Designing a nanobody against bacterial thioredoxin

A glycine within a helix, with no side chain to cover its backbone, was the most distinctive residue of this site on bacterial thioredoxin. Around it lay hydrophobic side chains, a strand and a loop rich in charges. All structures and outcomes here were computed predictions, not measurements.

Target: MEHLTLDTFKTKVFDFENSKEWKFEGDKPCIIDFYADWCGPCKMVAPILEELSKEYDGKVDIYKIDTEKEQELAGVFGIRSIPSILFVPMNAQPQMAAGALPKNAFEQAIKEVLSVEK

Starting nanobody: QVQLQESGGGVVGPGGSLRLACAFSGRLRRITELAWFRQTPGEERDFVAAIYVYVVEISYGDFVEGRFTITRDNAKNTVNLQMNFLKPEDTADYYCAAIEYSPSGNWEYYWGQGTQVTVSS

Predicted complex (target, then binder):
Amino acid sequence: MEHLTLDTFKTKVFDFENSKEWKFEGDKPCIIDFYADWCGPCKMVAPILEELSKEYDGKVDIYKIDTEKEQELAGVFGIRSIPSILFVPMNAQPQMAAGALPKNAFEQAIKEVLSVEK
Amino acid sequence: QVQLQESGGGVVGPGGSLRLACAFSGRLRRITELAWFRQTPGEERDFVAAIYVYVVEISYGDFVEGRFTITRDNAKNTVNLQMNFLKPEDTADYYCAAIEYSPSGNWEYYWGQGTQVTVSS
């Protein structure tokens, strides 16, 4: 799974320096995992996202943001706790889920928030 | 720079309702939250409600207890606070705020001038 930096986030997801409102830059819905290496629950989410990345290949992009390395990104999105999972649809504002989710909760969000079947 | 102007304050009896509005203009990019705070003389500002700009998320202070509703109108560039079932303890100056996480790593708050709400005892 690809890790986003400040620069790649702006090009692939949202350029908050140049837009007053959410404007998604990507061509597919995506999931973004805000995590840290010291976070136990984050480690439980990681293998689930690896499975989903394979199952939804070509339909949903899955990214990771290391909150220790990308503190500005964490701040801009108001990350108060980790893991925090951002579900990014094509044509609406993203939705944030705090805490670890089981796989079926991800699958439901992919269907309901991202509008992707499978 | 972002500019904010509150309106809609006034005097109301207990159990009454008021609708506050906050008009915002100027620099809107990088503003991540729009919020309402309130303050009584000699006290610190208390959080009332916030609506997030980039994500679908709304939060309320505990004392709100379902009585207030924050909404945003992107076409009019306003954030509104519907206040129902008002109590004398809701009497305060109400402030709209815009919130940014700056590139320097600090939370920056930009405030309006406030609008007074008085609930008669």
């Amino acid at each position: 799974m690809e890790h986003l930096t400040l620069d790649t986030f702006k090009t692939k997801v949202f350029d908050f320096e140049n837009s007053k409102e959410w404007k998604f830059e990507g061509d597919k819905p995506c999931i973004i995992d805000f995590y840290a290496d010291w976070c136990g629950p984050c480690k439980m989410v990681a293998p689930i996202l690896e499975e989903l990345s394979k199952e939804y290949d070509g339909k949903v992009d899955i990214y990771k943001i290391d909150t220790e390395k990308e503190q500005e990104l964490a701040g801009v999105f108001g990350i108060r706790s980790i893991p925090s999972i951002l579900f990014v649809p094509m044509n609406a504002q993203p939705q944030m889920a705090a805490g670890a989710l089981p796989k079926n909760a991800f699958e439901q969000a992919i269907k309901e928030v991202l509008s992707v079947e499978k | 720079q972002v500019q904010l102007q509150e309106s809609g304050g006034g005097v109301v009896g207990p159990g009454g309702s008021l609708r506050l509005a906050c008009a915002f203009s100027g620099r809107l990019r990088r503003i991540t939250e729009l919020a309402w705070f309130r303050q009584t003389p000699g006290e610190e500002r208390d959080f009332v409600a916030a609506i997030y700009v980039y994500v679908v998320e709304i939060s309320y202070g505990d004392f709100v207890e379902g009585r207030f509703t924050i909404t945003r109108d992107n076409a009019k560039n306003t954030v509104n606070l519907q206040m129902n079932f008002l109590k004398p303890e809701d009497t305060a100056d109400y402030y709209c705020a815009a919130i940014e996480y700056s590139p320097s790593g600090n939370w920056e708050y930009y405030w309006g001038q406030g609008t007074q709400v008085t609930v008669s005892s």

Numbering ran sequentially along each chain, not by an antibody scheme. All three of the nanobody's binding loops met the target at the start. CDR1 reached the charged loop, CDR2 met three phenylalanines and the stretch from Q93 to Q95, and CDR3 lay against the helix at that glycine, G75.

The first mutant, Y101V in CDR3, ranked better than the start. The tyrosine had rested on target E72 and G75, whereas valine sat on G75 and V76, suggesting that a compact hydrophobic group suited this helix face. Binder W107 gained a hydrogen bond to the target's G75 backbone and binder N77 gained one to target K20. This became the best design so far.

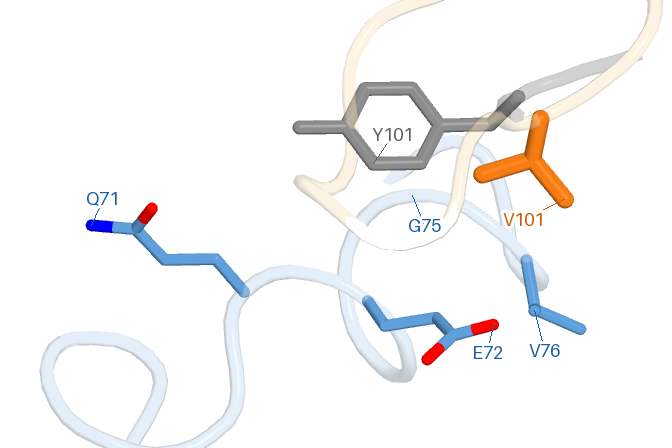
Y101V beside target E72, G75 and V76, with the old side chain gray, the new one orange and target residues blue. These views use one predicted model apiece and draw its polar contacts as dashes; the description keeps to bonds found in a majority of the models.

With V53T in CDR2, predicted affinity fell steeply. Threonine resembles valine in shape but carries a hydroxyl. The backbone hydrogen bond to target Q93 survived, while a salt bridge from binder framework R72 to target E21 disappeared. The contacts at position 53 did not explain so large a fall.

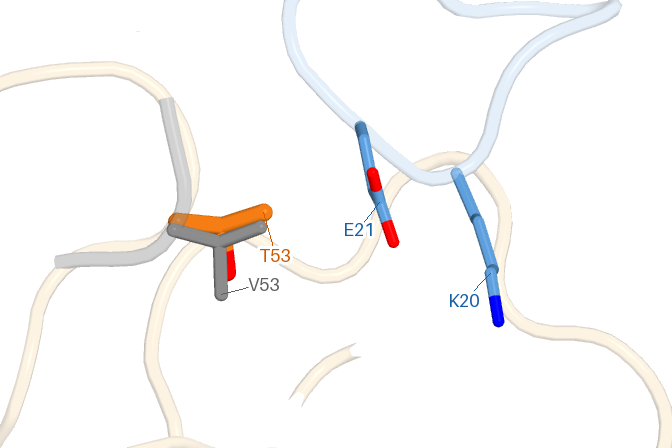
V53T, with target K20 and E21.

The CDR3 replacement W107Y ranked worse. Both residues hydrogen-bonded to the target's G75 backbone, but tryptophan covered G75, G78 and R80, while the smaller tyrosine covered only G75. The lost surface may have mattered, as may the loss of binder N77's bond to target K20.

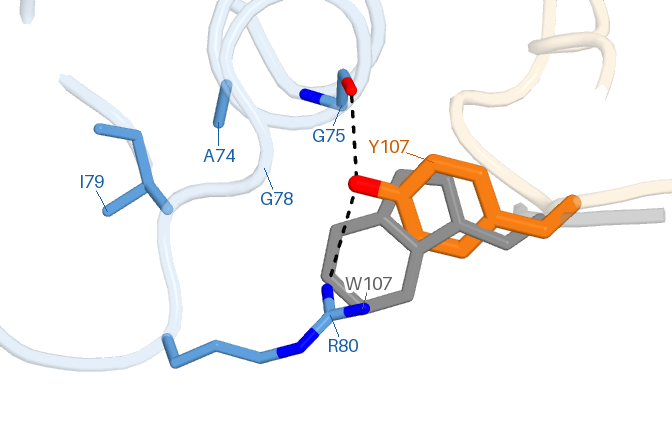
W107Y near target G75, G78 and R80.

The next mutant combined L28Y and E33D in CDR1 with Y54F and V55F in CDR2, and ranked far worse. It could not be placed reliably on the target. Binder Y54, previously against target F14 and V76, had lost its hydroxyl, and V55, against target F77 and P94, had grown bulkier. No single replacement could be blamed.

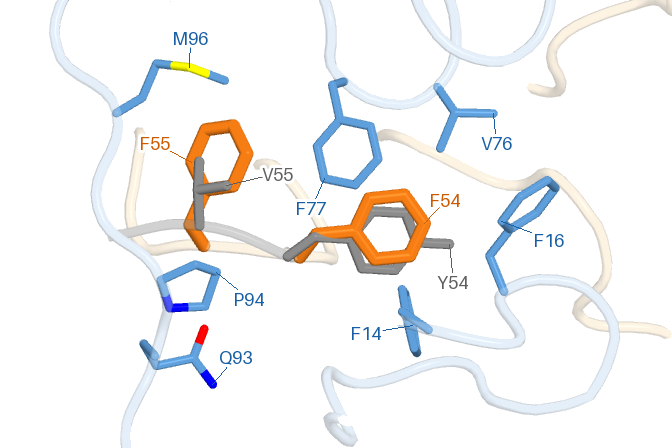
Y54F and V55F among target F14, V76, F77 and P94.

Predicted affinity also dropped sharply with R30K, V53L, Y54N and V55M together, and no trustworthy complex emerged. Binder R30 had formed salt bridges with target E17 and E72. Lysine kept that charge, whereas asparagine removed the ring at position 54, but the four effects could not be separated.

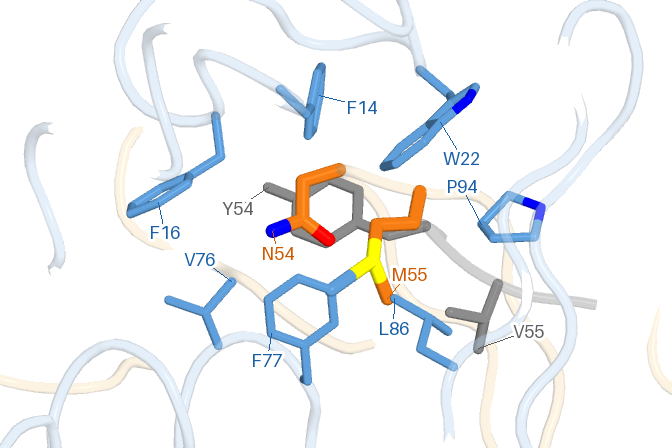
Y54N and V55M among target F14, F16, V76 and F77.

Y52H in CDR2 left the ranking about the same. A hydrogen bond to target R80 gave way to one with the V76 backbone, and binder Y54 gained a backbone hydrogen bond to target Q93. Binder E33 and W107 lost their contacts with R80, so gains and losses plausibly cancelled. The replacement was not kept.

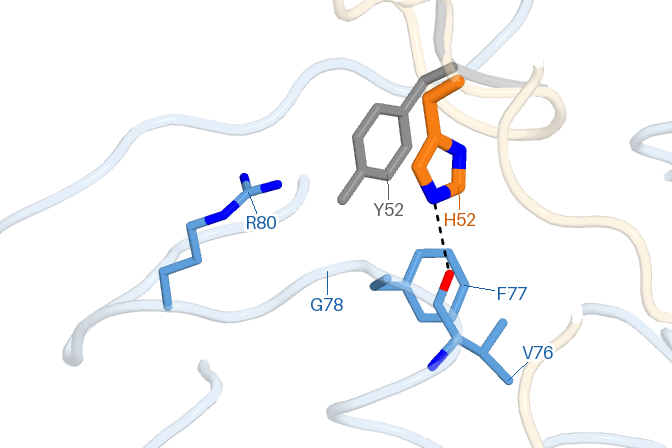
Y52H near target V76, F77 and R80.

V101D ranked far worse, with no dependable pose. Valine had lain against target G75 and V76, which offer no positive charge to offset the cost of burying a carboxylate. That probably explained why this position accepted tyrosine or valine but not aspartate.

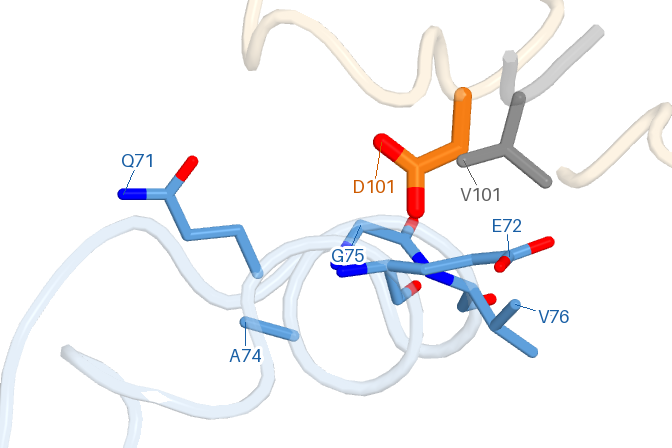
V101D laid onto the earlier design's pose, near target E72, G75 and V76.

G105K, also in CDR3, brought a large fall in predicted affinity and left the binding mode uncertain. The glycine had only grazed target Q71, E72 and G75. Although lysine might have paired with E72, there may have been no room for it, or the loop may have needed glycine's flexibility.

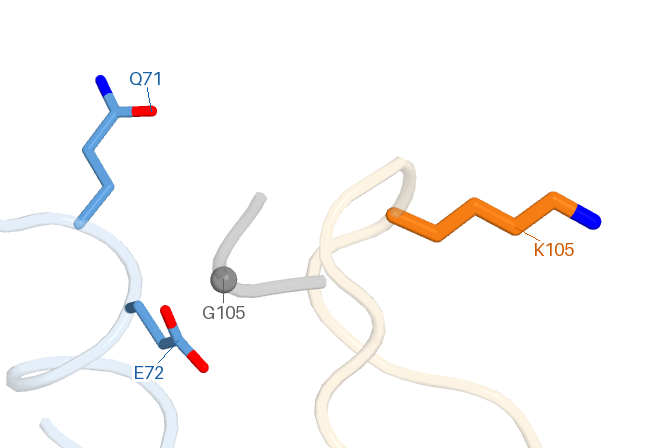
G105K laid onto the earlier design's pose, near target Q71 and E72.

On its own, Y54M ranked far worse and gave no reliable complex. Methionine is hydrophobic, but it is flexible and lacks both ring and hydroxyl. Hydrophobicity alone apparently could not replace tyrosine's fit against target F14 and V76.

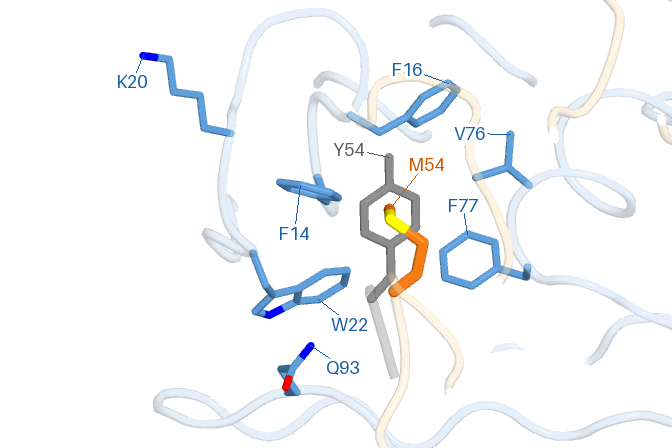
Y54M among target F14, F16, W22 and V76.

Predicted affinity rose with R29L in CDR1. Arginine had hydrogen-bonded to the target's E17 backbone and touched N18. Leucine gave up that bond but lay along E17, N18, S19 and K20, probably because even a polar loop offers carbon surface to pack against. Binder E33 lost its salt bridge to target R80. The best design so far now carried Y101V and R29L.

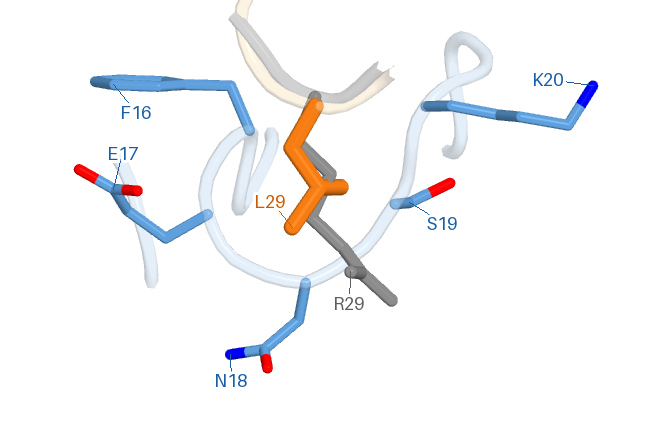
R29L beside the target loop from F16 to K20.

A mutant with L28I, V53D, Y54R and V56L ranked far worse, and its position on the target was unresolved. It put two charges into CDR2, one where tyrosine had met the target's hydrophobic F14, F16 and V76. That mismatch was a plausible cause, though it was not tested alone.

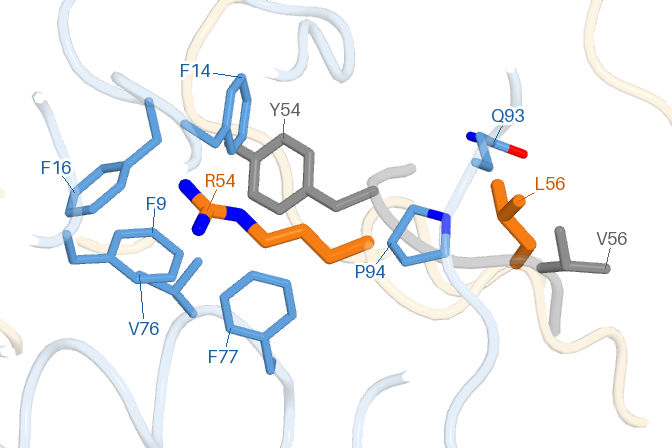
Y54R and V56L laid onto the earlier design's pose, near target F14, F16, Q93 and P94.

Combining R30G, T32M, Y54L and P103Q lowered predicted affinity greatly, again without a credible pose. Glycine could not keep binder R30's salt bridges to target E17 and E72, and positions 32 and 54, which had both touched target V76, changed at once. Any of the four could have contributed.

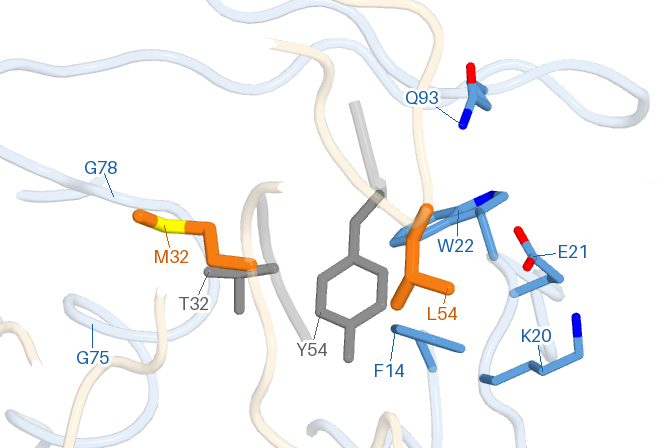
Y54L and T32M laid onto the earlier design's pose, near target F14, W22 and G75.

Y52H, S102G, S104G and W107Y together ranked better. Binder H52 hydrogen-bonded to the target's V76 backbone, Y54 gained a backbone hydrogen bond to target Q93, and V55 extended its contacts to target L86 and Q95. Binder Y107 kept the bond to G75, and the new glycines only skimmed the helix. Alone, Y52H had been neutral and W107Y unfavorable, so the gain perhaps depended on the glycines or on the combination. All four joined the best design so far.

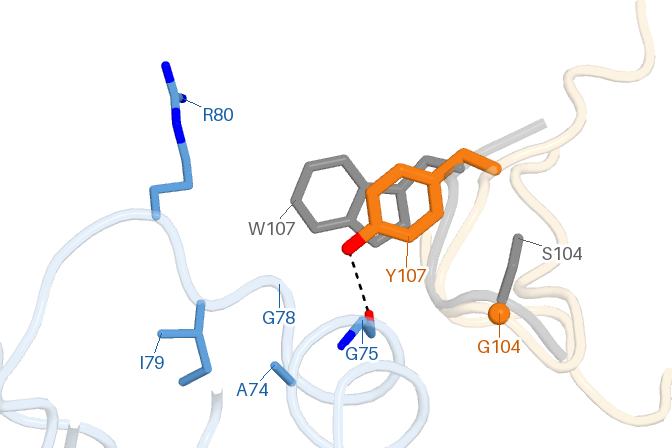
W107Y and S104G, with target A74, G75, G78 and R80.

V55W in CDR2 ranked far worse. Valine had nestled among target F77, L86, P94 and Q95, whereas tryptophan touched only P94 and M96, and neighboring binder V56 lost contact with Q95. The double ring seemed too large for that recess.

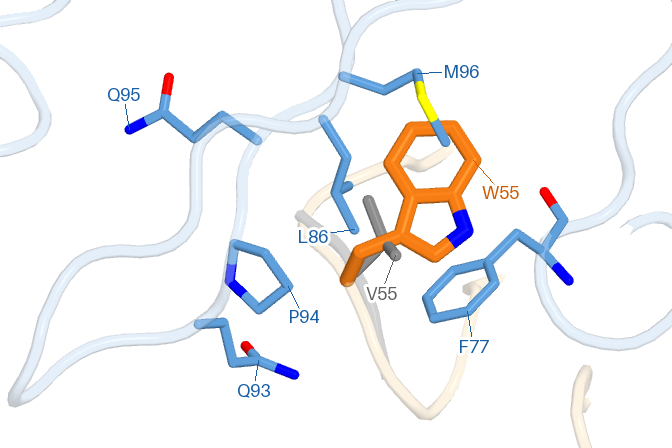
V55W among target F77, L86, P94, Q95 and M96.

Predicted affinity fell heavily with R30L, Y54M, P103D and G104S, and the complex could not be modelled with confidence. Y54M had already been damaging alone. Here the binder also lost the arginine that bridged target E17 and E72, and gained an acid near E72.

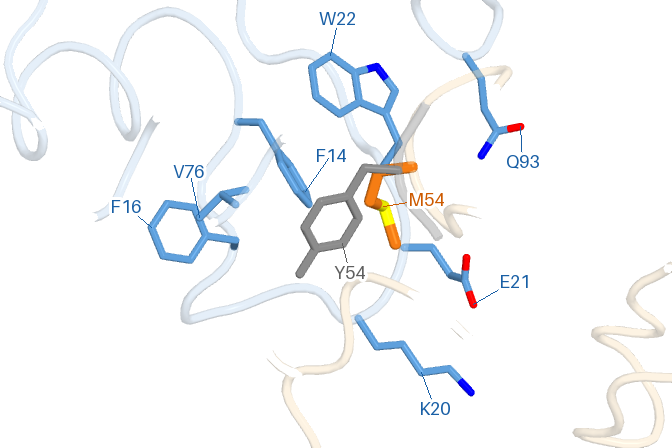
Y54M laid onto the earlier design's pose, near target F14, F16 and V76.

L29N, V55I, G102L and P103R left predicted affinity essentially unchanged. Binder N29 hydrogen-bonded to the target's E17 backbone but covered less of that loop. Binder I55 kept target F77 and P94, exchanging L86 and Q95 for M96, while framework links to target K20 and E21 vanished. Opposing effects may have balanced, and the set was not carried forward.

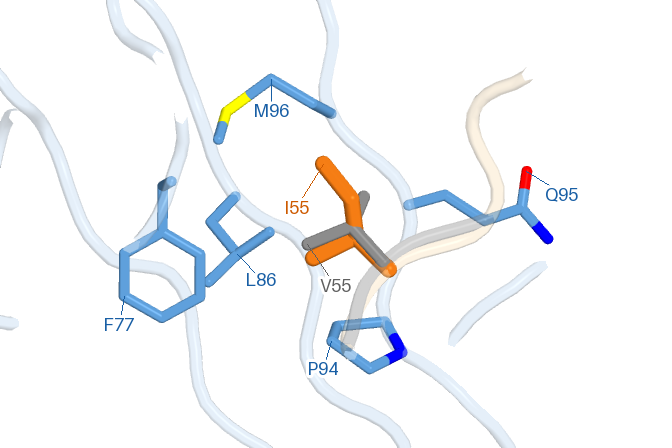
V55I among target F77, L86, P94 and M96.

N106R in CDR3 ranked about the same and was not kept. Neither side chain made lasting contact with the target, which likely explained why the added charge mattered little.

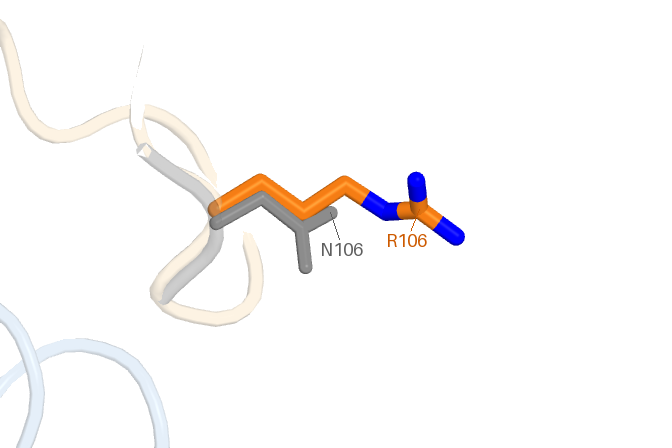
N106R, with no target residue close enough to draw.

The best design overall carried R29L, Y52H, Y101V, S102G, S104G and W107Y. It ranked far better than the start, and its interface was predicted with confidence.

Final nanobody: QVQLQESGGGVVGPGGSLRLACAFSGRLLRITELAWFRQTPGEERDFVAAIHVYVVEISYGDFVEGRFTITRDNAKNTVNLQMNFLKPEDTADYYCAAIEVGPGGNYEYYWGQGTQVTVSS

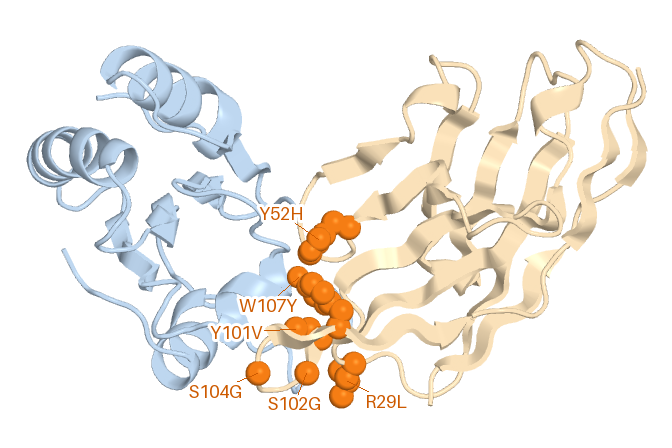
The final complex, with the target pale blue, the binder pale orange and side chains that differ from the start as orange spheres.

Against this target, the predictions favored a hydrophobic center in CDR2: tyrosine at binder position 54 against target F14, F16 and V76, and a small branched side chain at 55 against target F77 and P94. Backbone hydrogen bonds to target Q93 and P94 accompanied these. On the helix, they favored valine at binder 101, with aromatic residues at 52 and 107 hydrogen-bonding to the target backbone. On the charged loop, they favored leucine at binder 29 and retained R30's salt bridges to target E17 and E72, although R30 was never replaced alone.

The predictions disfavored threonine at binder 53, tryptophan at 55, aspartate at 101, lysine at 105 and every mutant that gave up Y54. An added charge was tolerated at 106, which stayed clear of the target.